Biochemist: The target is RKP, an E3 ubiquitin-protein ligase from Arabidopsis thaliana: KLHGDLDVSVSQREGISVVHHGVGPPIVGLEEFSICGDIRIVKPPLVLESLALFSSARANACIWKGKWMYEVALETSGIQQLGWATLACPFTDQKGVGDADDSYAFDGRRVSKWNKEAEPYGQSWVAGDVIGCCIDLNCDEIYFYRNGVSLGAAFTGIRKLGPGFGYYPAISLSQGERCELNFGAYPF

The starting binder is a nanobody: QVQLQESGGGLVQAGGSLRLSCTTSGFDFKHYAMSWFRQAPGEEREFVGAISWSGGETYYADSVKGRFTISRDNAKNTFYLQMNSLKTEDTAVYYCAADRGWEYTSPSEYDYWGQGTQVTVSS

This is the structural model for those sequences.
Amino acid sequence: KLHGDLDVSVSQREGISVVHHGVGPPIVGLEEFSICGDIRIVKPPLVLESLALFSSARANACIWKGKWMYEVALETSGIQQLGWATLACPFTDQKGVGDADDSYAFDGRRVSKWNKEAEPYGQSWVAGDVIGCCIDLNCDEIYFYRNGVSLGAAFTGIRKLGPGFGYYPAISLSQGERCELNFGAYPF
Amino acid sequence: QVQLQESGGGLVQAGGSLRLSCTTSGFDFKHYAMSWFRQAPGEEREFVGAISWSGGETYYADSVKGRFTISRDNAKNTFYLQMNSLKTEDTAVYYCAADRGWEYTSPSEYDYWGQGTQVTVSS
């Protein structure tokens, strides 16, 4: 298992990186009041299931500098869009992570990366896979891992703004899709 | 507010051609696989063909392979069925259907449906 963003995860838990590189609570969770669609949430562990045709959610923390990683353990293997979005990124019943230019997603069912449009990227996924979602704002890159193995840089030259405009972990789920999120509460 | 509207149906002689269109609105078309189904009186809906969300893959029922061609235009949010060499057994109401991301042969898998357009092939 790759721990490539351990520094960001440790800093998020201790609160230091959040103060200097982002904003959010000491223990990162889901921003439940801004969920678009209908998501059933089980805690602990943090397990999400979309009950609507298409649902989207953000974590309650973001960064605008440095590196951060979170993991998604897939319980189902259908259409999910996993990645990063700004606070202003609109989520609707038809648009989620990667559908606007200020969001970026990997979708292993369709083997594509999304930033307004799709391009081929990555590998197909299966239930039981663990997807690492990494943002590196030192290099302005987003990349993904499957079961600890890099899929390569998905996006380069990503849009970067200063403090107060950062990137949140964000996911979108088609109906019936389930996953478990790890924002750093357990080892990656 | 999701709408799928078929058009282009009508009466045609056997051996002739028709082109059906399915104009869509209210969803983000580029994410959706699109399919044509047909239903003759007294029969269940039958898969005709499908096209993937990206347009890169197409699928056809054996009964229409080589005669029917499906395509999509994501800029116009429109999905097409070109029917050539029509036979009397092609007479049916034709429906377009949409599913986010996938193409299926089973009608129960599709999220959204049009109201259908009649195609009648006379001998």

How does it sit?

Structural biologist: All structures and outcomes here are computed, with no experimental confirmation. Numbering runs sequentially along each chain. The binder's CDR1 loop meets target Gln94, Lys95, Asp99, Arg110 and Trp114. CDR2 also rests on those last two, while CDR3 reaches target Leu53, Phe54, Gln81, Asp99 and Arg109.

Biochemist: This is our incumbent, the design to beat. Characterise leucine in place of Trp102, which lies against target Arg109, with arginine in place of Asp111, which touches target Leu53.

Structural biologist: Predicted binding is unchanged, so neither is kept. Both contacts persist, and Leu102 also reaches target Ile79, apparently without net benefit.

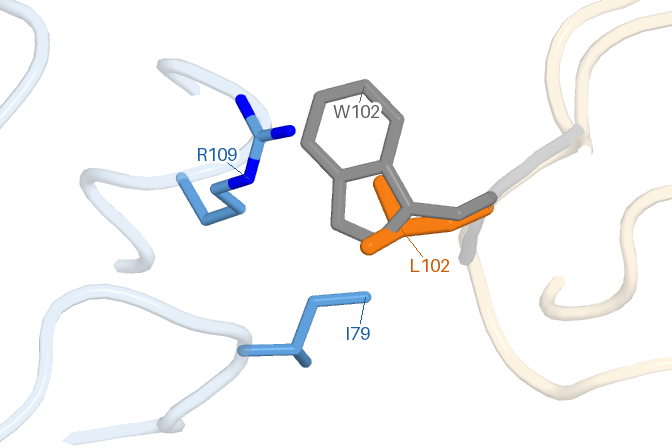
Leucine in place of Trp102 beside target Ile79 and Arg109, with the old side chain gray, the new orange and target residues blue. Each close-up shows one of several predicted models, with close polar atoms joined by dashes; some don't hold up in repeat predictions, and the text doesn't count them.

Biochemist: Take valine in place of Ala33, arginine in place of Ser54 and leucine in place of Trp102. Only Trp102 has a steady target contact. Does the interaction weaken?

Structural biologist: Yes, greatly in the prediction, so the incumbent stays. No reliable pose emerges. Leu102 is tolerated in the previous design, so suspicion falls on the other two.

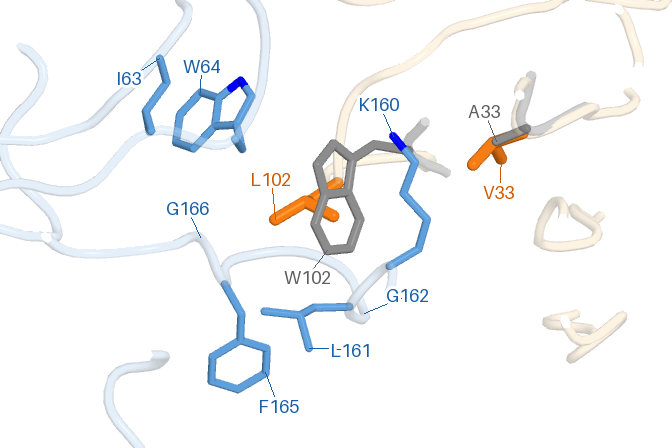
Leucine in place of Trp102 and valine in place of Ala33, with the old binder overlaid on the new pose near target Trp64, Leu161 and Phe165.

Biochemist: Is it bad news to put phenylalanine in place of Met34 and aspartate in place of Ser108? Neither original consistently touches the target.

Structural biologist: No, predicted binding improves greatly, making this the incumbent. Neither newcomer engages the target, but binder Asp28 and Tyr32 now pack against target Gln94 as binder Phe27 eases away. Phe34 may reshape CDR1, though this design cannot separate the substitutions.

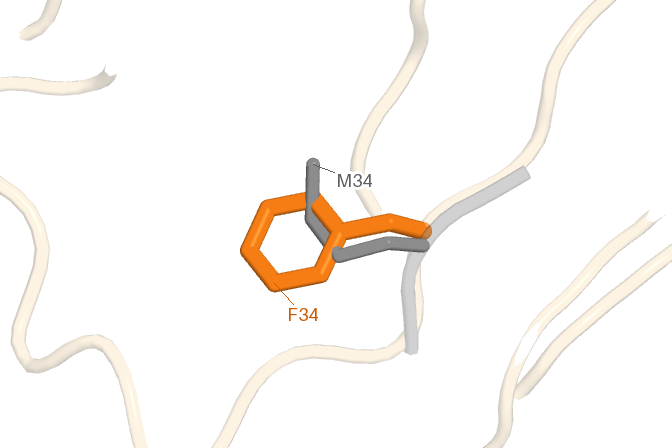
Phenylalanine in place of Met34, with no target residue close enough to draw.

Biochemist: Characterise threonine in place of Ala98, leucine in place of Trp102 and serine in place of Asp108. Only Trp102 holds a target contact, with Arg109.

Structural biologist: Predicted binding is impaired, and the incumbent stands. Leu102 meets target Ile79 and Arg109, while packing on target Gln94 passes from binder Tyr32 back to Phe27. That partial reversal may explain the loss.

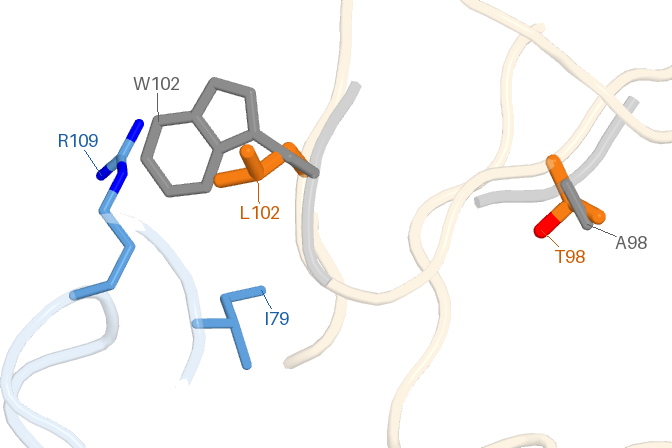
Leucine in place of Trp102 and threonine in place of Ala98, with target Ile79 and Arg109.

Biochemist: Consider asparagine in place of Phe27, tyrosine in place of Asp28, and tryptophan in place of both Arg100 and Gly101. Do they weaken the interaction?

Structural biologist: Phe27 and Gly101 only graze the target, whereas Asp28 and Arg100 form salt bridges to target Lys95 and Asp99, respectively, plus hydrogen bonds. Yes, modelled binding weakens sharply, so nothing carries forward. The pose is uncertain, but losing both charge pairs is a plausible cause.

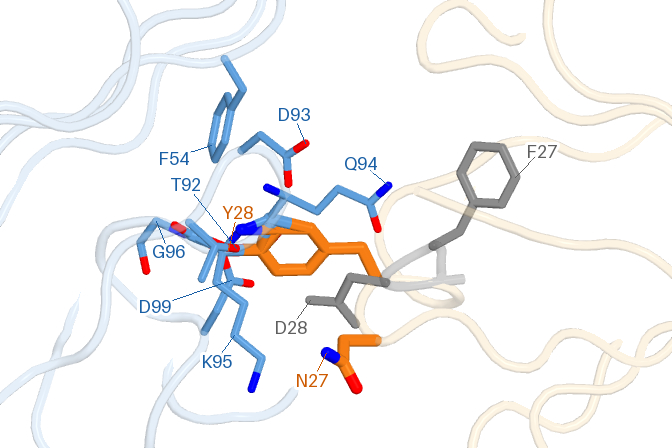
Tyrosine in place of Asp28 and asparagine in place of Phe27, with target residues including Gln94, Lys95 and Asp99.

Biochemist: Now threonine in place of Ser35, glutamate in place of Trp102, tyrosine in place of Glu103 and serine in place of Asp108. Again only Trp102 has a steady partner. Bad news?

Structural biologist: No, slightly good news for predicted binding, and this becomes the incumbent. Glu102 forms a salt bridge with target Arg109, while the others make no lasting contact. The charge pair may compensate for the lost ring.

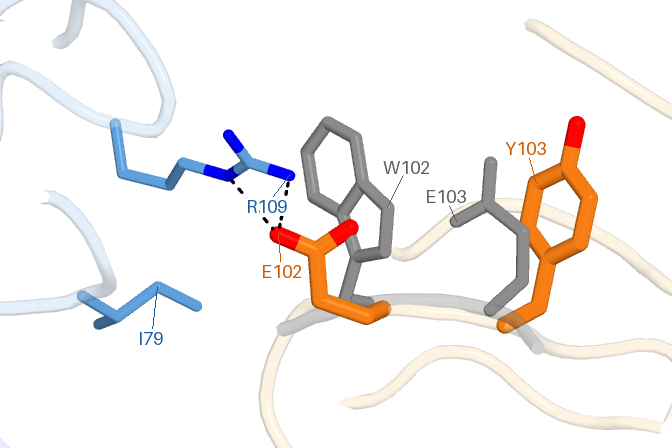
Glutamate in place of Trp102 and tyrosine in place of Glu103, with target Ile79 and Arg109.

Biochemist: Characterise serine in place of Thr35 with aspartate in place of Tyr59, both off the interface.

Structural biologist: Computed binding is about the same, so the incumbent remains. Neither new residue engages the target, which probably explains the tolerance.

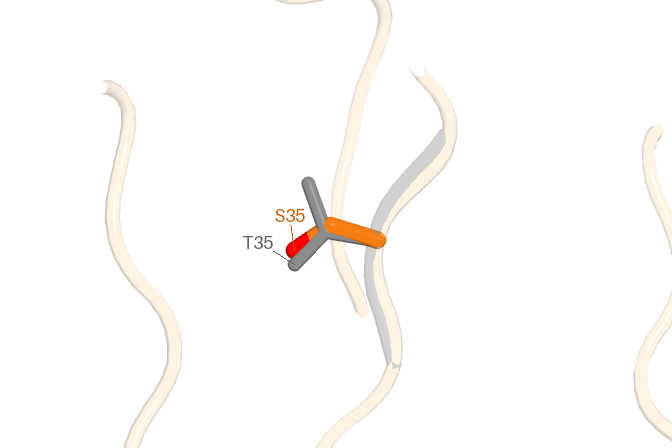
Serine in place of Thr35, with no target residue nearby.

Biochemist: Does the interaction weaken with aspartate in place of Tyr59 and leucine in place of Glu102, the partner of target Arg109?

Structural biologist: No, the predicted interaction is essentially unaffected, and neither is adopted. Leu102 lies against target Arg109, and binder Val2 loses its packing on target Gln94. Nonpolar contact along the arginine seems to serve as well as a salt bridge.

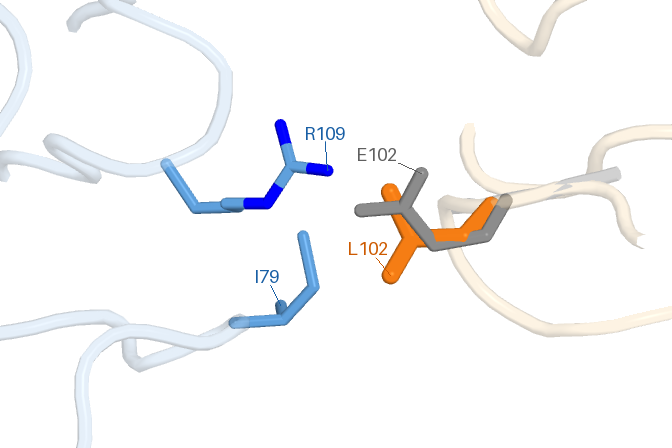
Leucine in place of Glu102, with target Ile79 and Arg109.

Biochemist: Binder Trp53 rests against target Arg110, Trp114 and Ala118. Is tyrosine in place of Trp53 bad news?

Structural biologist: Yes, very bad news for predicted binding, so tryptophan stays. Tyrosine still touches target Arg110 and Trp114, and adds hydrogen bonds to Ser112 and the Arg110 backbone, but loses Ala118. The broader ring apparently matters more than extra hydrogen bonds.

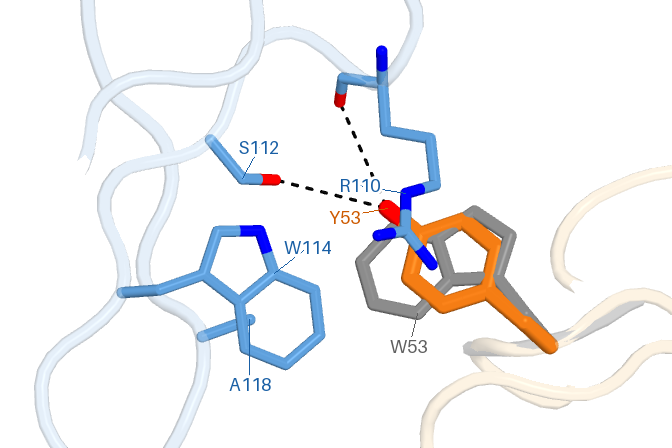
Tyrosine in place of Trp53, with target Arg110, Ser112, Trp114 and Ala118.

Biochemist: Characterise aspartate in place of Tyr59, leucine in place of Glu102 and histidine in place of Tyr103. Only Glu102 has a target partner, Arg109.

Structural biologist: Predicted binding improves, giving a new incumbent. Leu102 touches both target Ile79 and Arg109. The other two substitutions are neutral as a pair, so His103 makes the difference in this setting. It has no steady target contact, and may help the loop seat the leucine.

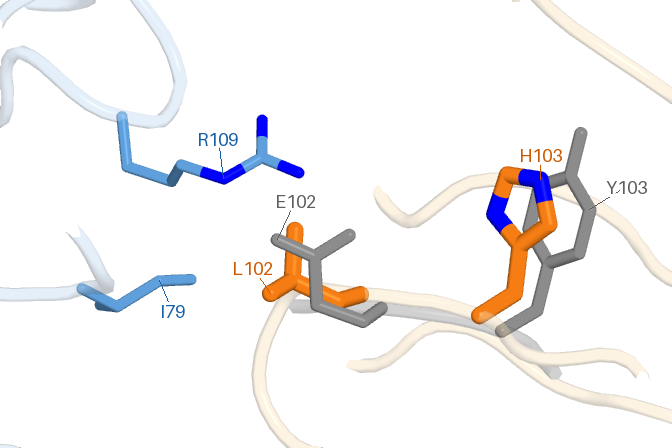
Leucine in place of Glu102 and histidine in place of Tyr103, with target Ile79 and Arg109.

Biochemist: Do serine in place of Thr35 and arginine in place of His103, both outside the interface, weaken the interaction?

Structural biologist: No, modelled binding hardly moves, and the incumbent holds. Neither replacement settles against the target, so histidine is probably not uniquely suited to position 103.

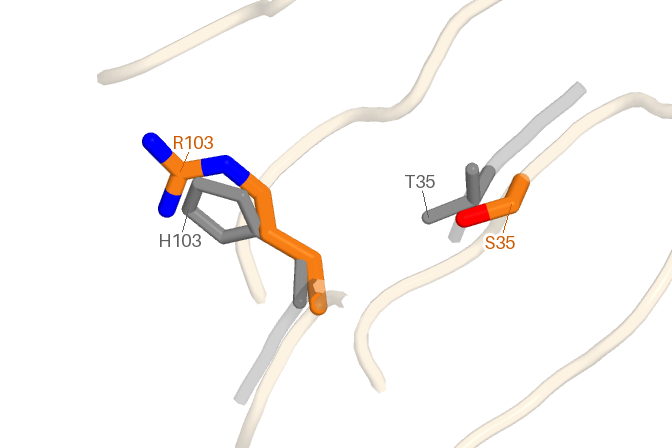
Serine in place of Thr35 and arginine in place of His103, with no target residue nearby.

Biochemist: Take serine in place of Thr35, isoleucine in place of Leu102 and tyrosine in place of His103. Only Leu102 contacts the target, at Ile79 and Arg109. Bad news?

Structural biologist: Yes, expected binding falls, and none is kept. Ile102 retains target Arg109 but misses Ile79. Its different branching, the return of Tyr103, or both could be responsible.

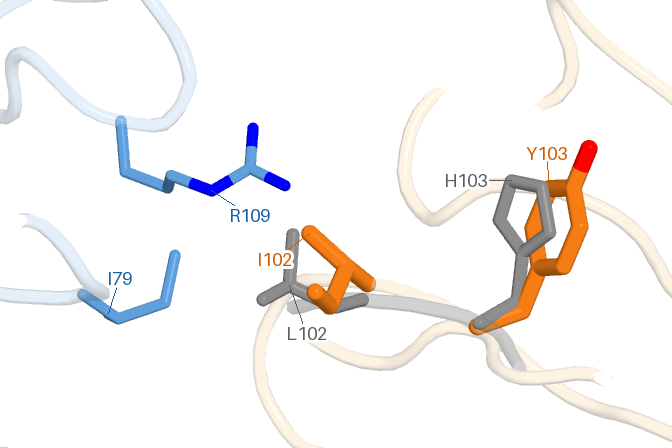
Isoleucine in place of Leu102 and tyrosine in place of His103, with target Ile79 and Arg109.

Biochemist: Characterise asparagine in place of Tyr32, which hydrogen-bonds to target Gln94 and packs against it.

Structural biologist: Predicted binding is severely impaired, so tyrosine stays. There is no dependable pose to inspect, but asparagine is probably too short to supply both contacts.

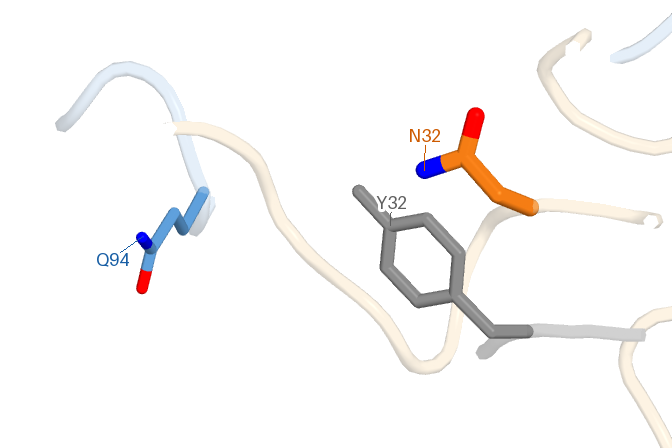
Asparagine in place of Tyr32, with target Gln94.

Biochemist: Does threonine in place of Gly26, which just brushes target Gln94, weaken the interaction?

Structural biologist: Yes, the modelled interaction weakens, so glycine stays. Threonine likewise skims Gln94, but binder Asp28 and Asp111 lose their packing on target Lys95 and Leu53, respectively. Glycine may allow a backbone shape that threonine resists.

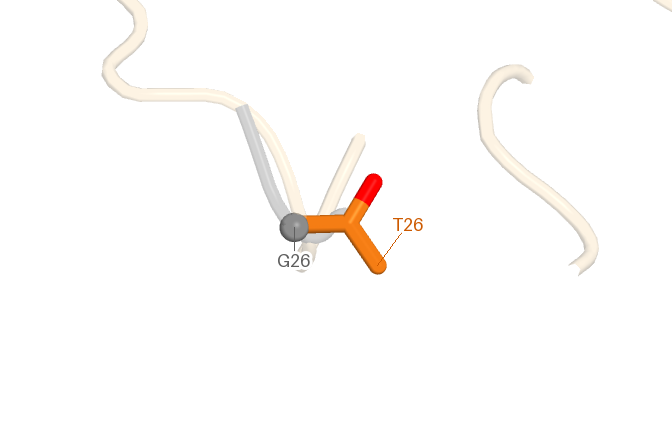
Threonine in place of Gly26, with no target residue close enough to draw.

Biochemist: Which design is best overall?

Structural biologist: The incumbent, carrying Phe34, Thr35, Asp59, Leu102 and His103. Its interface is confidently modelled, and its predicted binding is far better than the starting design's: QVQLQESGGGLVQAGGSLRLSCTTSGFDFKHYAFTWFRQAPGEEREFVGAISWSGGETDYADSVKGRFTISRDNAKNTFYLQMNSLKTEDTAVYYCAADRGLHYTSPSEYDYWGQGTQVTVSS

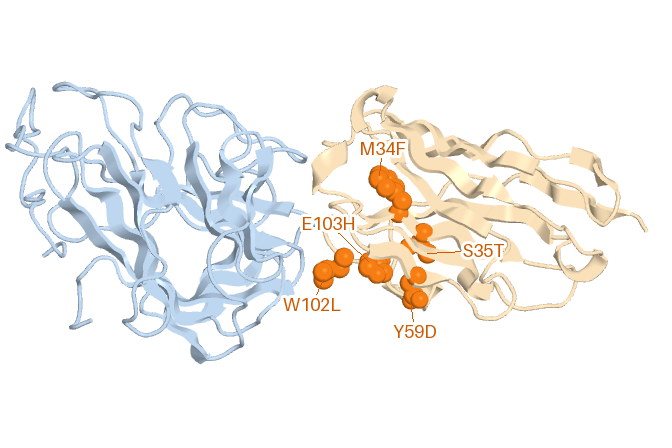
The final complex, with the target pale blue, the binder pale orange and side chains differing from the start as orange spheres.

Biochemist: What does this target want from a binder?

Structural biologist: The predictions most clearly favor two binder aromatics: Tyr32 against target Gln94, and Trp53 across target Arg110, Trp114 and Ala118. The best design also keeps a polar network, with binder Asp28 paired to target Lys95, and binder His31 and Arg100 to target Asp99, though none of these is tested alone.

Binder position 102 accepts several chemistries beside target Arg109. Leucine reaching target Ile79 does best when position 103 is histidine or arginine. Residues without target contacts, possibly including Phe34, seem to matter by shaping the loops. The predictions disfavor shrinking either aromatic, putting threonine in place of Gly26, or rebuilding the salt-bridging region with bulky rings.